# Substitutions in a minibinder against a DUF3219 family protein

The target is a DUF3219 family protein from Bacillales.

Target sequence: MKVKYKLNEKLIELTEKKNGDDYEFSITLLSKEQKKGLEKVREYFDNNKVLTDIHFYIHANNRYQIIVRNDYYNEFLIQLFKEQFLLELKWV

Starting binder: NLSKKEQQRKITRLLVRYIREAQEKGEADPITLEIIGDDITIKISKDGKGETITVEELEKLLNN

All structures and binding outcomes here are computed predictions rather than measurements.

Step 1. The Gln8→Met variant is predicted to bind neither better nor worse than the starting design, which remains the incumbent. Gln8, on the binder's first helix, only grazes target Lys82, whereas methionine rests against it. Binder Thr12 gains a hydrogen bond to target Gln79, and binder Ala28 loses touch with target Met1.

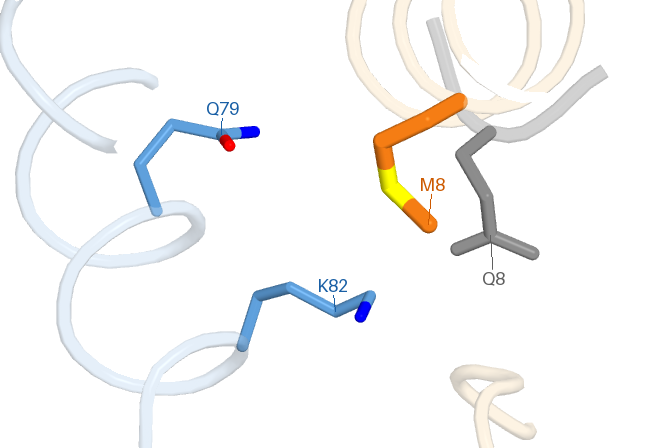
Gln8→Met near target Gln79 and Lys82, with the old side chain gray, the new one orange and target residues blue. Each close-up shows one of several predicted models, with close polar atoms joined by dashes; the discussion ignores those that don't recur across predictions.

Step 2. Where Arg9→Tyr/Thr12→Glu/Leu33→Met is made, predicted affinity slips, so the incumbent stays. On the helix, Tyr9 trades arginine's hydrogen bond to the target's Tyr44 backbone for one to Asn48. Glu12 leaves target Glu75, hydrogen-bonds to Gln79 and forms a salt bridge with Lys82, which loses its contact with binder Ile35. On the first strand, Met33 keeps all of leucine's partners. The new polar contacts may not repay the cost of putting a charge against target Ile78, but no substitution is isolated.

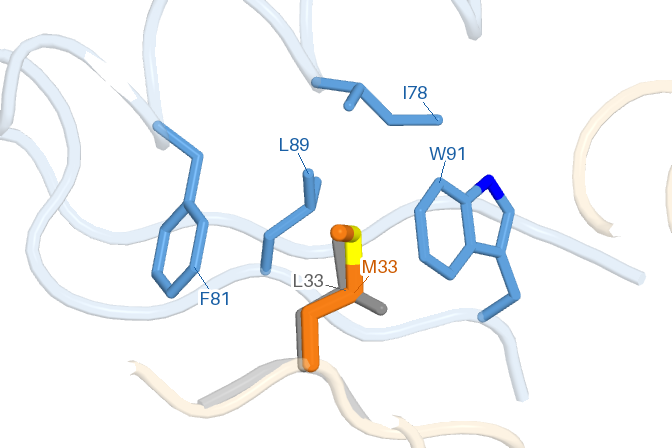
Leu33→Met among target Ile78, Phe81, Leu89 and Trp91.

Step 3. Predicted affinity after Gln8→Glu/Thr12→Ile/Ile35→Leu stands above that of the incumbent, which this variant replaces. Glu8 forms a salt bridge with target Lys82. Ile12 meets target Glu75 and Ile78 as threonine did, but with a wholly nonpolar side chain. On the first strand, Leu35 keeps target Phe81 and exchanges Lys82 for Gln84. Binder Arg13 pairs with target Glu75 and binder Ala22 reaches target Met1, while the binder loses Arg9's hydrogen bond and Leu15's packing against target Ile78. Charge pairing and a better hydrophobic fit plausibly both contribute.

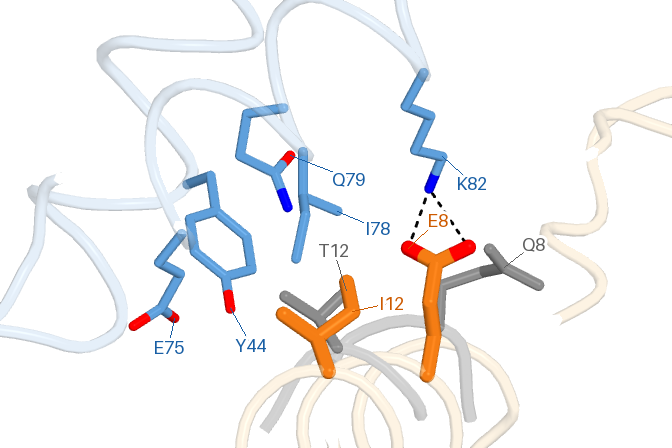
Thr12→Ile and Gln8→Glu with target Tyr44, Glu75, Ile78, Gln79 and Lys82.

Step 4. In brief, the prediction for Val16→Tyr/Ile31→Phe/Leu33→Val is far worse than for the incumbent. The binder adopts a different pose, without the backbone hydrogen bonds that join its residues 31 and 33 to target Trp91 and Leu89. Tyr16 loses valine's contacts with target Asn74 and Glu75, Val33 has no lasting partner, and Phe31 meets target Phe81 instead of Met1 and Trp91. Enlarging two side chains while shortening a third probably spoils the fit.

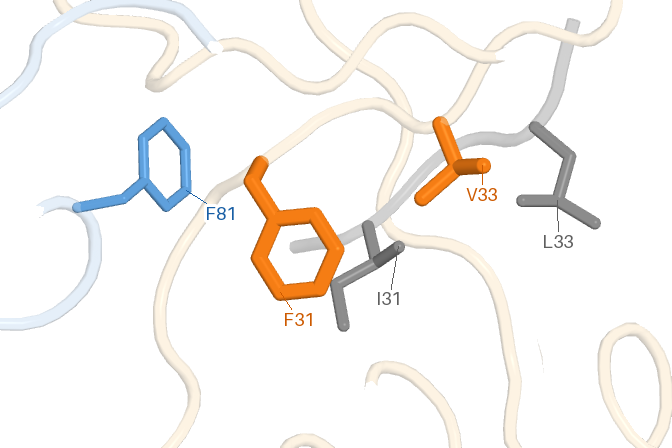
Ile31→Phe and Leu33→Val with target Phe81, the old binder overlaid on the new pose.

Step 5. The binder is altered by Leu33→Pro, and its predicted grip is greatly loosened relative to the incumbent. Leucine nestles among target Ile78, Phe81, Leu89 and Trp91 and bonds to the Leu89 backbone. Proline keeps none of this, and the pose changes. It lacks an amide hydrogen and suits strands poorly, so it likely removes pairing and packing together.

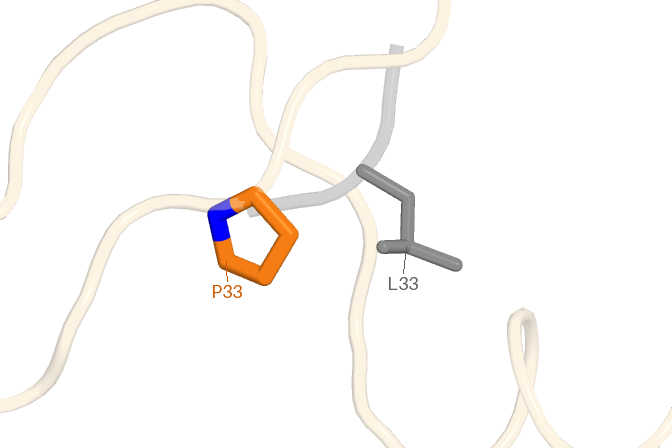
Leu33→Pro, with the old binder overlaid on the new pose.

Step 6. The Arg20→Thr variant is modelled as a worse binder than the incumbent. Neither residue at this first-helix position keeps in touch with the target, so contacts do not explain the result. Threonine's lower helix propensity is one possibility.

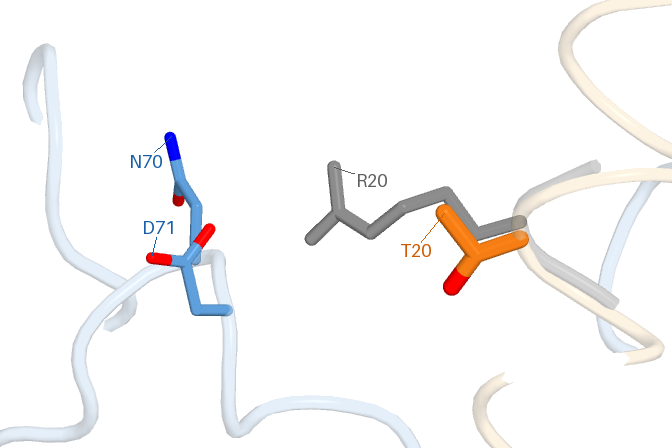
Arg20→Thr with target Asn70 and Asp71.

Step 7. Where Thr41→Ile is made, predicted affinity climbs, giving a new incumbent. This second-strand position has no persistent target contact before or after. Isoleucine might stabilize the binder's own sheet, but the interface offers no explanation.

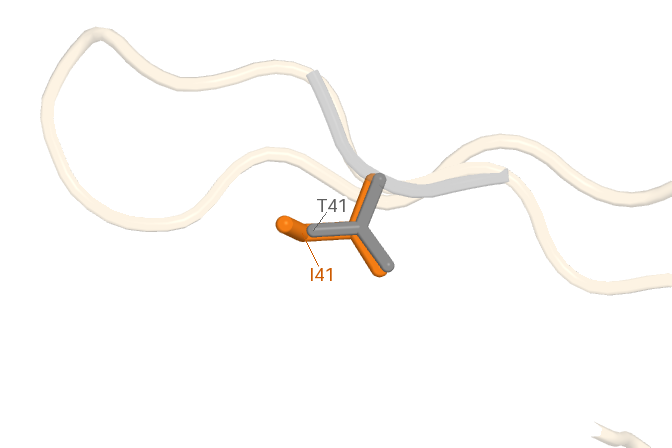
Thr41→Ile on the binder.

Step 8. Expected affinity after Ile19→Thr/Ala22→Leu/Ile40→His stands far below that of the incumbent. Beforehand, helix residues Ile19 and Ala22 touch target Trp91 and Met1 respectively, and second-strand Ile40 touches target Lys82. The variant cannot be placed reliably, so its contacts are unknown. Making two hydrophobic positions polar while enlarging a small one could disturb either the interface or the fold.

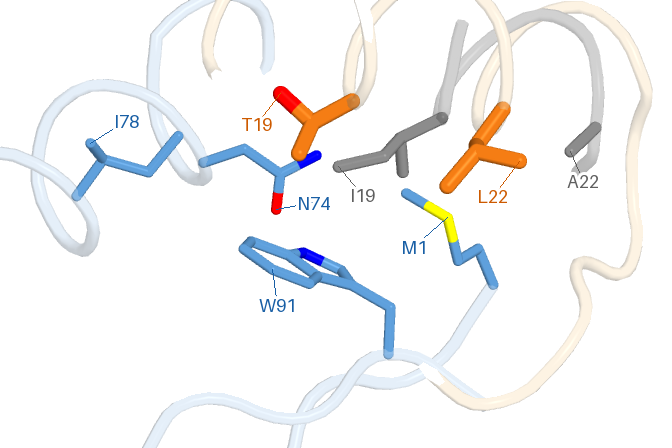
Ile19→Thr and Ala22→Leu with target Met1, Asn74, Ile78 and Trp91.

Step 9. In a word, the prediction for Pro30→Leu is worse, and the incumbent stays. On the first strand, leucine keeps proline's contact with target Val92 and adds Lys90. Binder Arg9 regains its hydrogen bond to the target's Tyr44 backbone, while binder Ala28 leaves target Met1. These mixed changes do not clearly account for the decline.

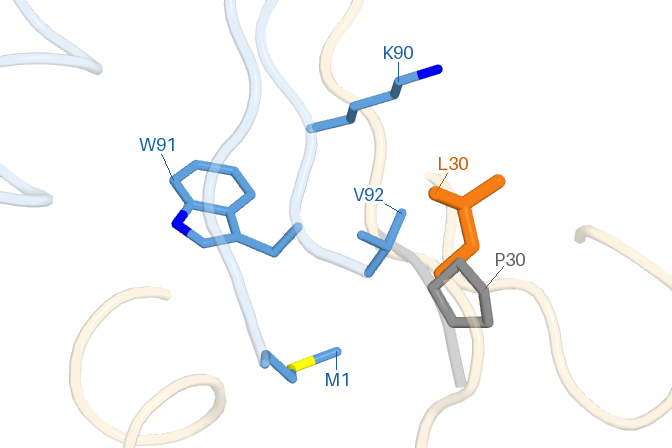
Pro30→Leu with target Met1, Lys90, Trp91 and Val92.

Step 10. The binder is altered by Ser3→Thr, and its modelled grip is kept as it was. Both small hydroxyl residues sit in the opening loop without engaging the target. The incumbent is retained.

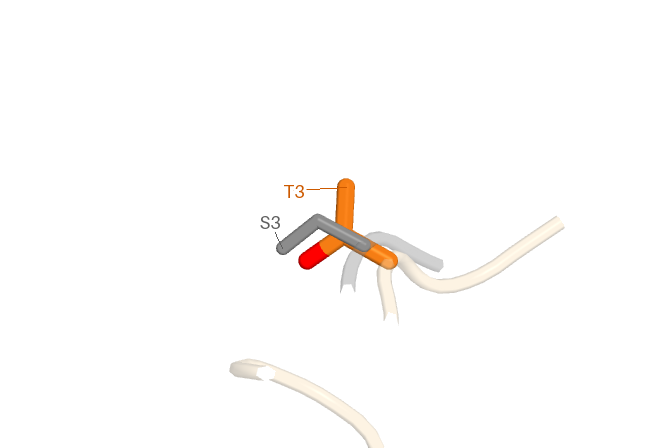
Ser3→Thr on the binder.

Step 11. The Gln23→Ile/Pro30→Leu/Thr32→Glu variant is predicted to bind better than the incumbent and takes its place. On the helix, Ile23 gives up glutamine's hydrogen bond to the target's Met1 backbone but lies against Met1, Trp91 and Val92. Leu30 moves from target Val92 to Lys90, and Glu32 also rests on Lys90, close to the target's like-charged Glu88. Target Met1 gains binder Arg20 and loses Ala28 and Ile31, while binder Glu8 shifts its packing from target Lys82 to Tyr44. Since Pro30→Leu alone is unfavorable, the gain presumably depends on its companions, perhaps on Ile23 covering a nonpolar patch.

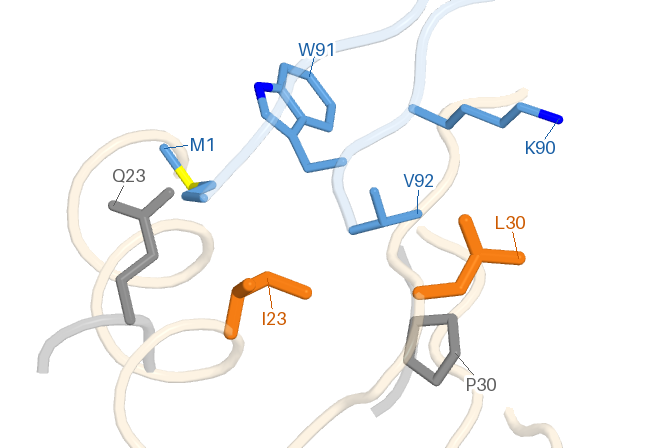
Gln23→Ile and Pro30→Leu with target Met1, Lys90, Trp91 and Val92, the old binder overlaid on the new pose.

Step 12. With Glu32→Tyr/Glu34→Leu/Leu35→Phe, computed affinity slips below the incumbent's. Along the first strand, Tyr32 stays on target Lys90 and removes the like-charge pairing, and Leu34 only brushes target Phe81, as glutamate did. Phe35 keeps target Phe81 and Lys82 but loses Gln84. The ring may fit less well than leucine, although the loss of two charges could also matter.

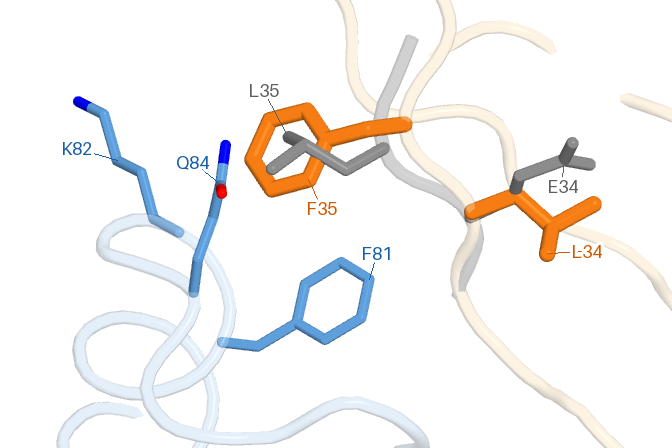
Leu35→Phe and Glu34→Leu with target Phe81, Lys82 and Gln84.

Step 13. Predicted affinity after Lys5→Glu/Arg13→Lys/Asp29→Lys stands below that of the incumbent. On the helix, position 5 loses target Asn47, and position 13 loses its glancing contacts with target Tyr72 and Glu75. Strand position 29 no longer skims target Trp91 and Val92. The pose shifts, separating binder Glu8, Val16 and Arg20 from target Tyr44, Asn74 and Met1 respectively. These peripheral residues may help orient the binder.

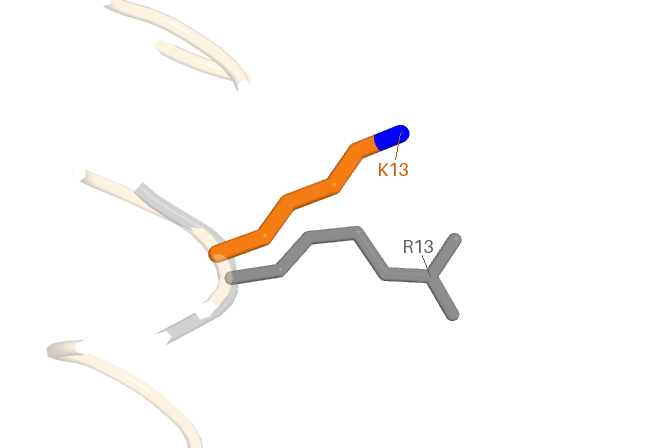
Arg13→Lys, with the old binder overlaid on the new pose.

Step 14. Summed up, Arg13→Thr/Leu15→Phe/Ile19→Leu is predicted to be far worse than the incumbent. On the helix, Thr13 still grazes target Glu75, Phe15 presses on target Ile78 and Trp91 where leucine hardly reached Ile78, and Leu19 keeps Trp91. Binder Ile31 gains packing against that tryptophan, and binder Arg20 loses target Met1. The contacts do not explain so large a drop, though crowding around target Trp91 is conceivable.

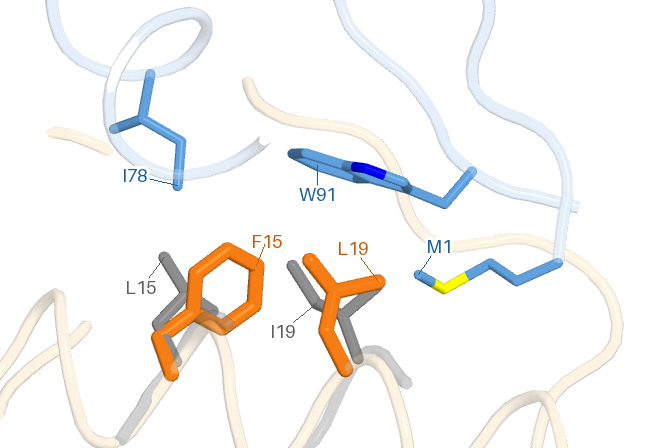
Ile19→Leu and Leu15→Phe with target Met1, Ile78 and Trp91.

Step 15. The binder is altered by Leu30→Tyr/Glu32→Ile/Leu61→Lys. Its predicted grip is unchanged, and the incumbent stays. Tyr30 adds target Val92 to Lys90, Ile32 keeps Lys90, and position 61 on the second helix remains out of contact. Binder Arg9 gains a salt bridge with target Asp53, while binder Ile12 loses target Glu75. Removing the charge near target Glu88 again brings no net benefit, suggesting that any repulsion is mild.

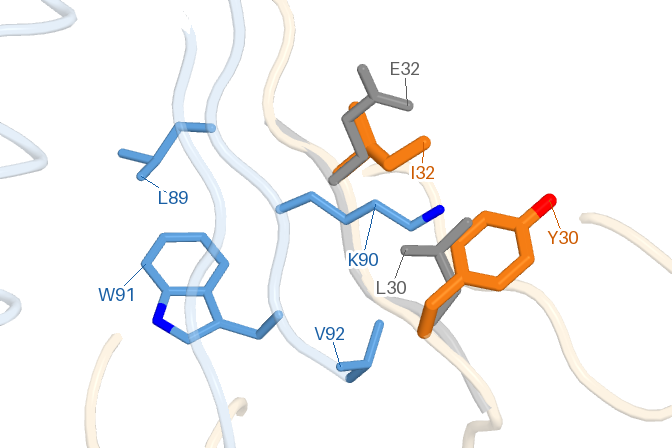
Leu30→Tyr and Glu32→Ile with target Leu89, Lys90, Trp91 and Val92.

Step 16. The Lys10→Arg/Ile36→Val/Glu51→Lys variant looks neither better nor worse than the incumbent in the predictions, and is not carried forward. These positions, on the first helix, first strand and third strand, make no sustained target contact in either form.

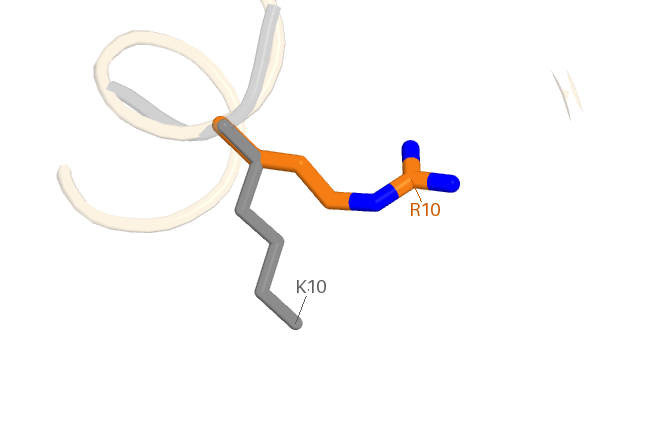
Lys10→Arg on the binder.

The best design overall comes from step 11 and carries Gln8→Glu/Thr12→Ile/Gln23→Ile/Pro30→Leu/Thr32→Glu/Ile35→Leu/Thr41→Ile. It is predicted to bind far better than the start, with a confidently modelled interface.

Final binder: NLSKKEQERKIIRLLVRYIREAIEKGEADLIELELIGDDIIIKISKDGKGETITVEELEKLLNN

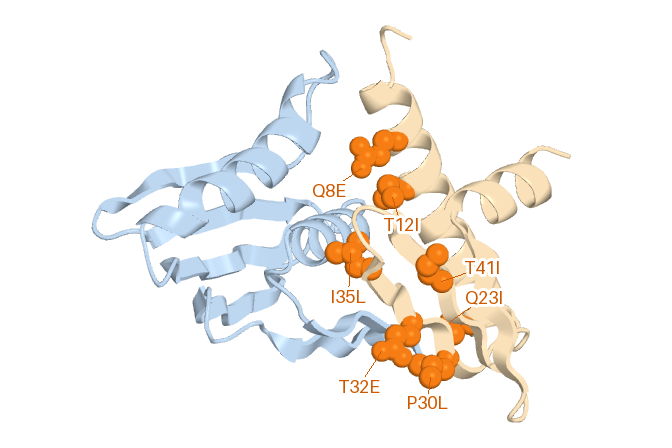
The final complex, with the target pale blue, the binder pale orange and side chains that differ from the start as orange spheres.

The predictions favor a binder that pairs a strand with the target's and lays a helix alongside. Binder Ile31 and Leu33 supply backbone hydrogen bonds to target Trp91 and Leu89, and Leu33 fills the hydrophobic patch that these form with Ile78 and Phe81. Aliphatic binder residues surround this core: Ile12 on target Ile78, Val16 on Asn74 and Glu75, Ile19 and Ile23 on Trp91, Leu35 on Phe81, and Ile40 on Lys82. At the rim, the favored design has an acid at position 8 for target Lys82 and a base at position 9 for target Glu75, while positions 30 and 32, over target Lys90, accept more variety. Of the retained substitutions, only Thr41→Ile, which has no steady partner on the target, is shown to help alone.

The predictions disfavor proline at binder position 33, threonine at 20, and leucine at 30 without its companions. They also disfavor combinations that put aromatic rings at 15, 16, 31 or 35, polar residues at 19 and 40, or reversed charges at 5 and 29, although individual blame there is unresolved.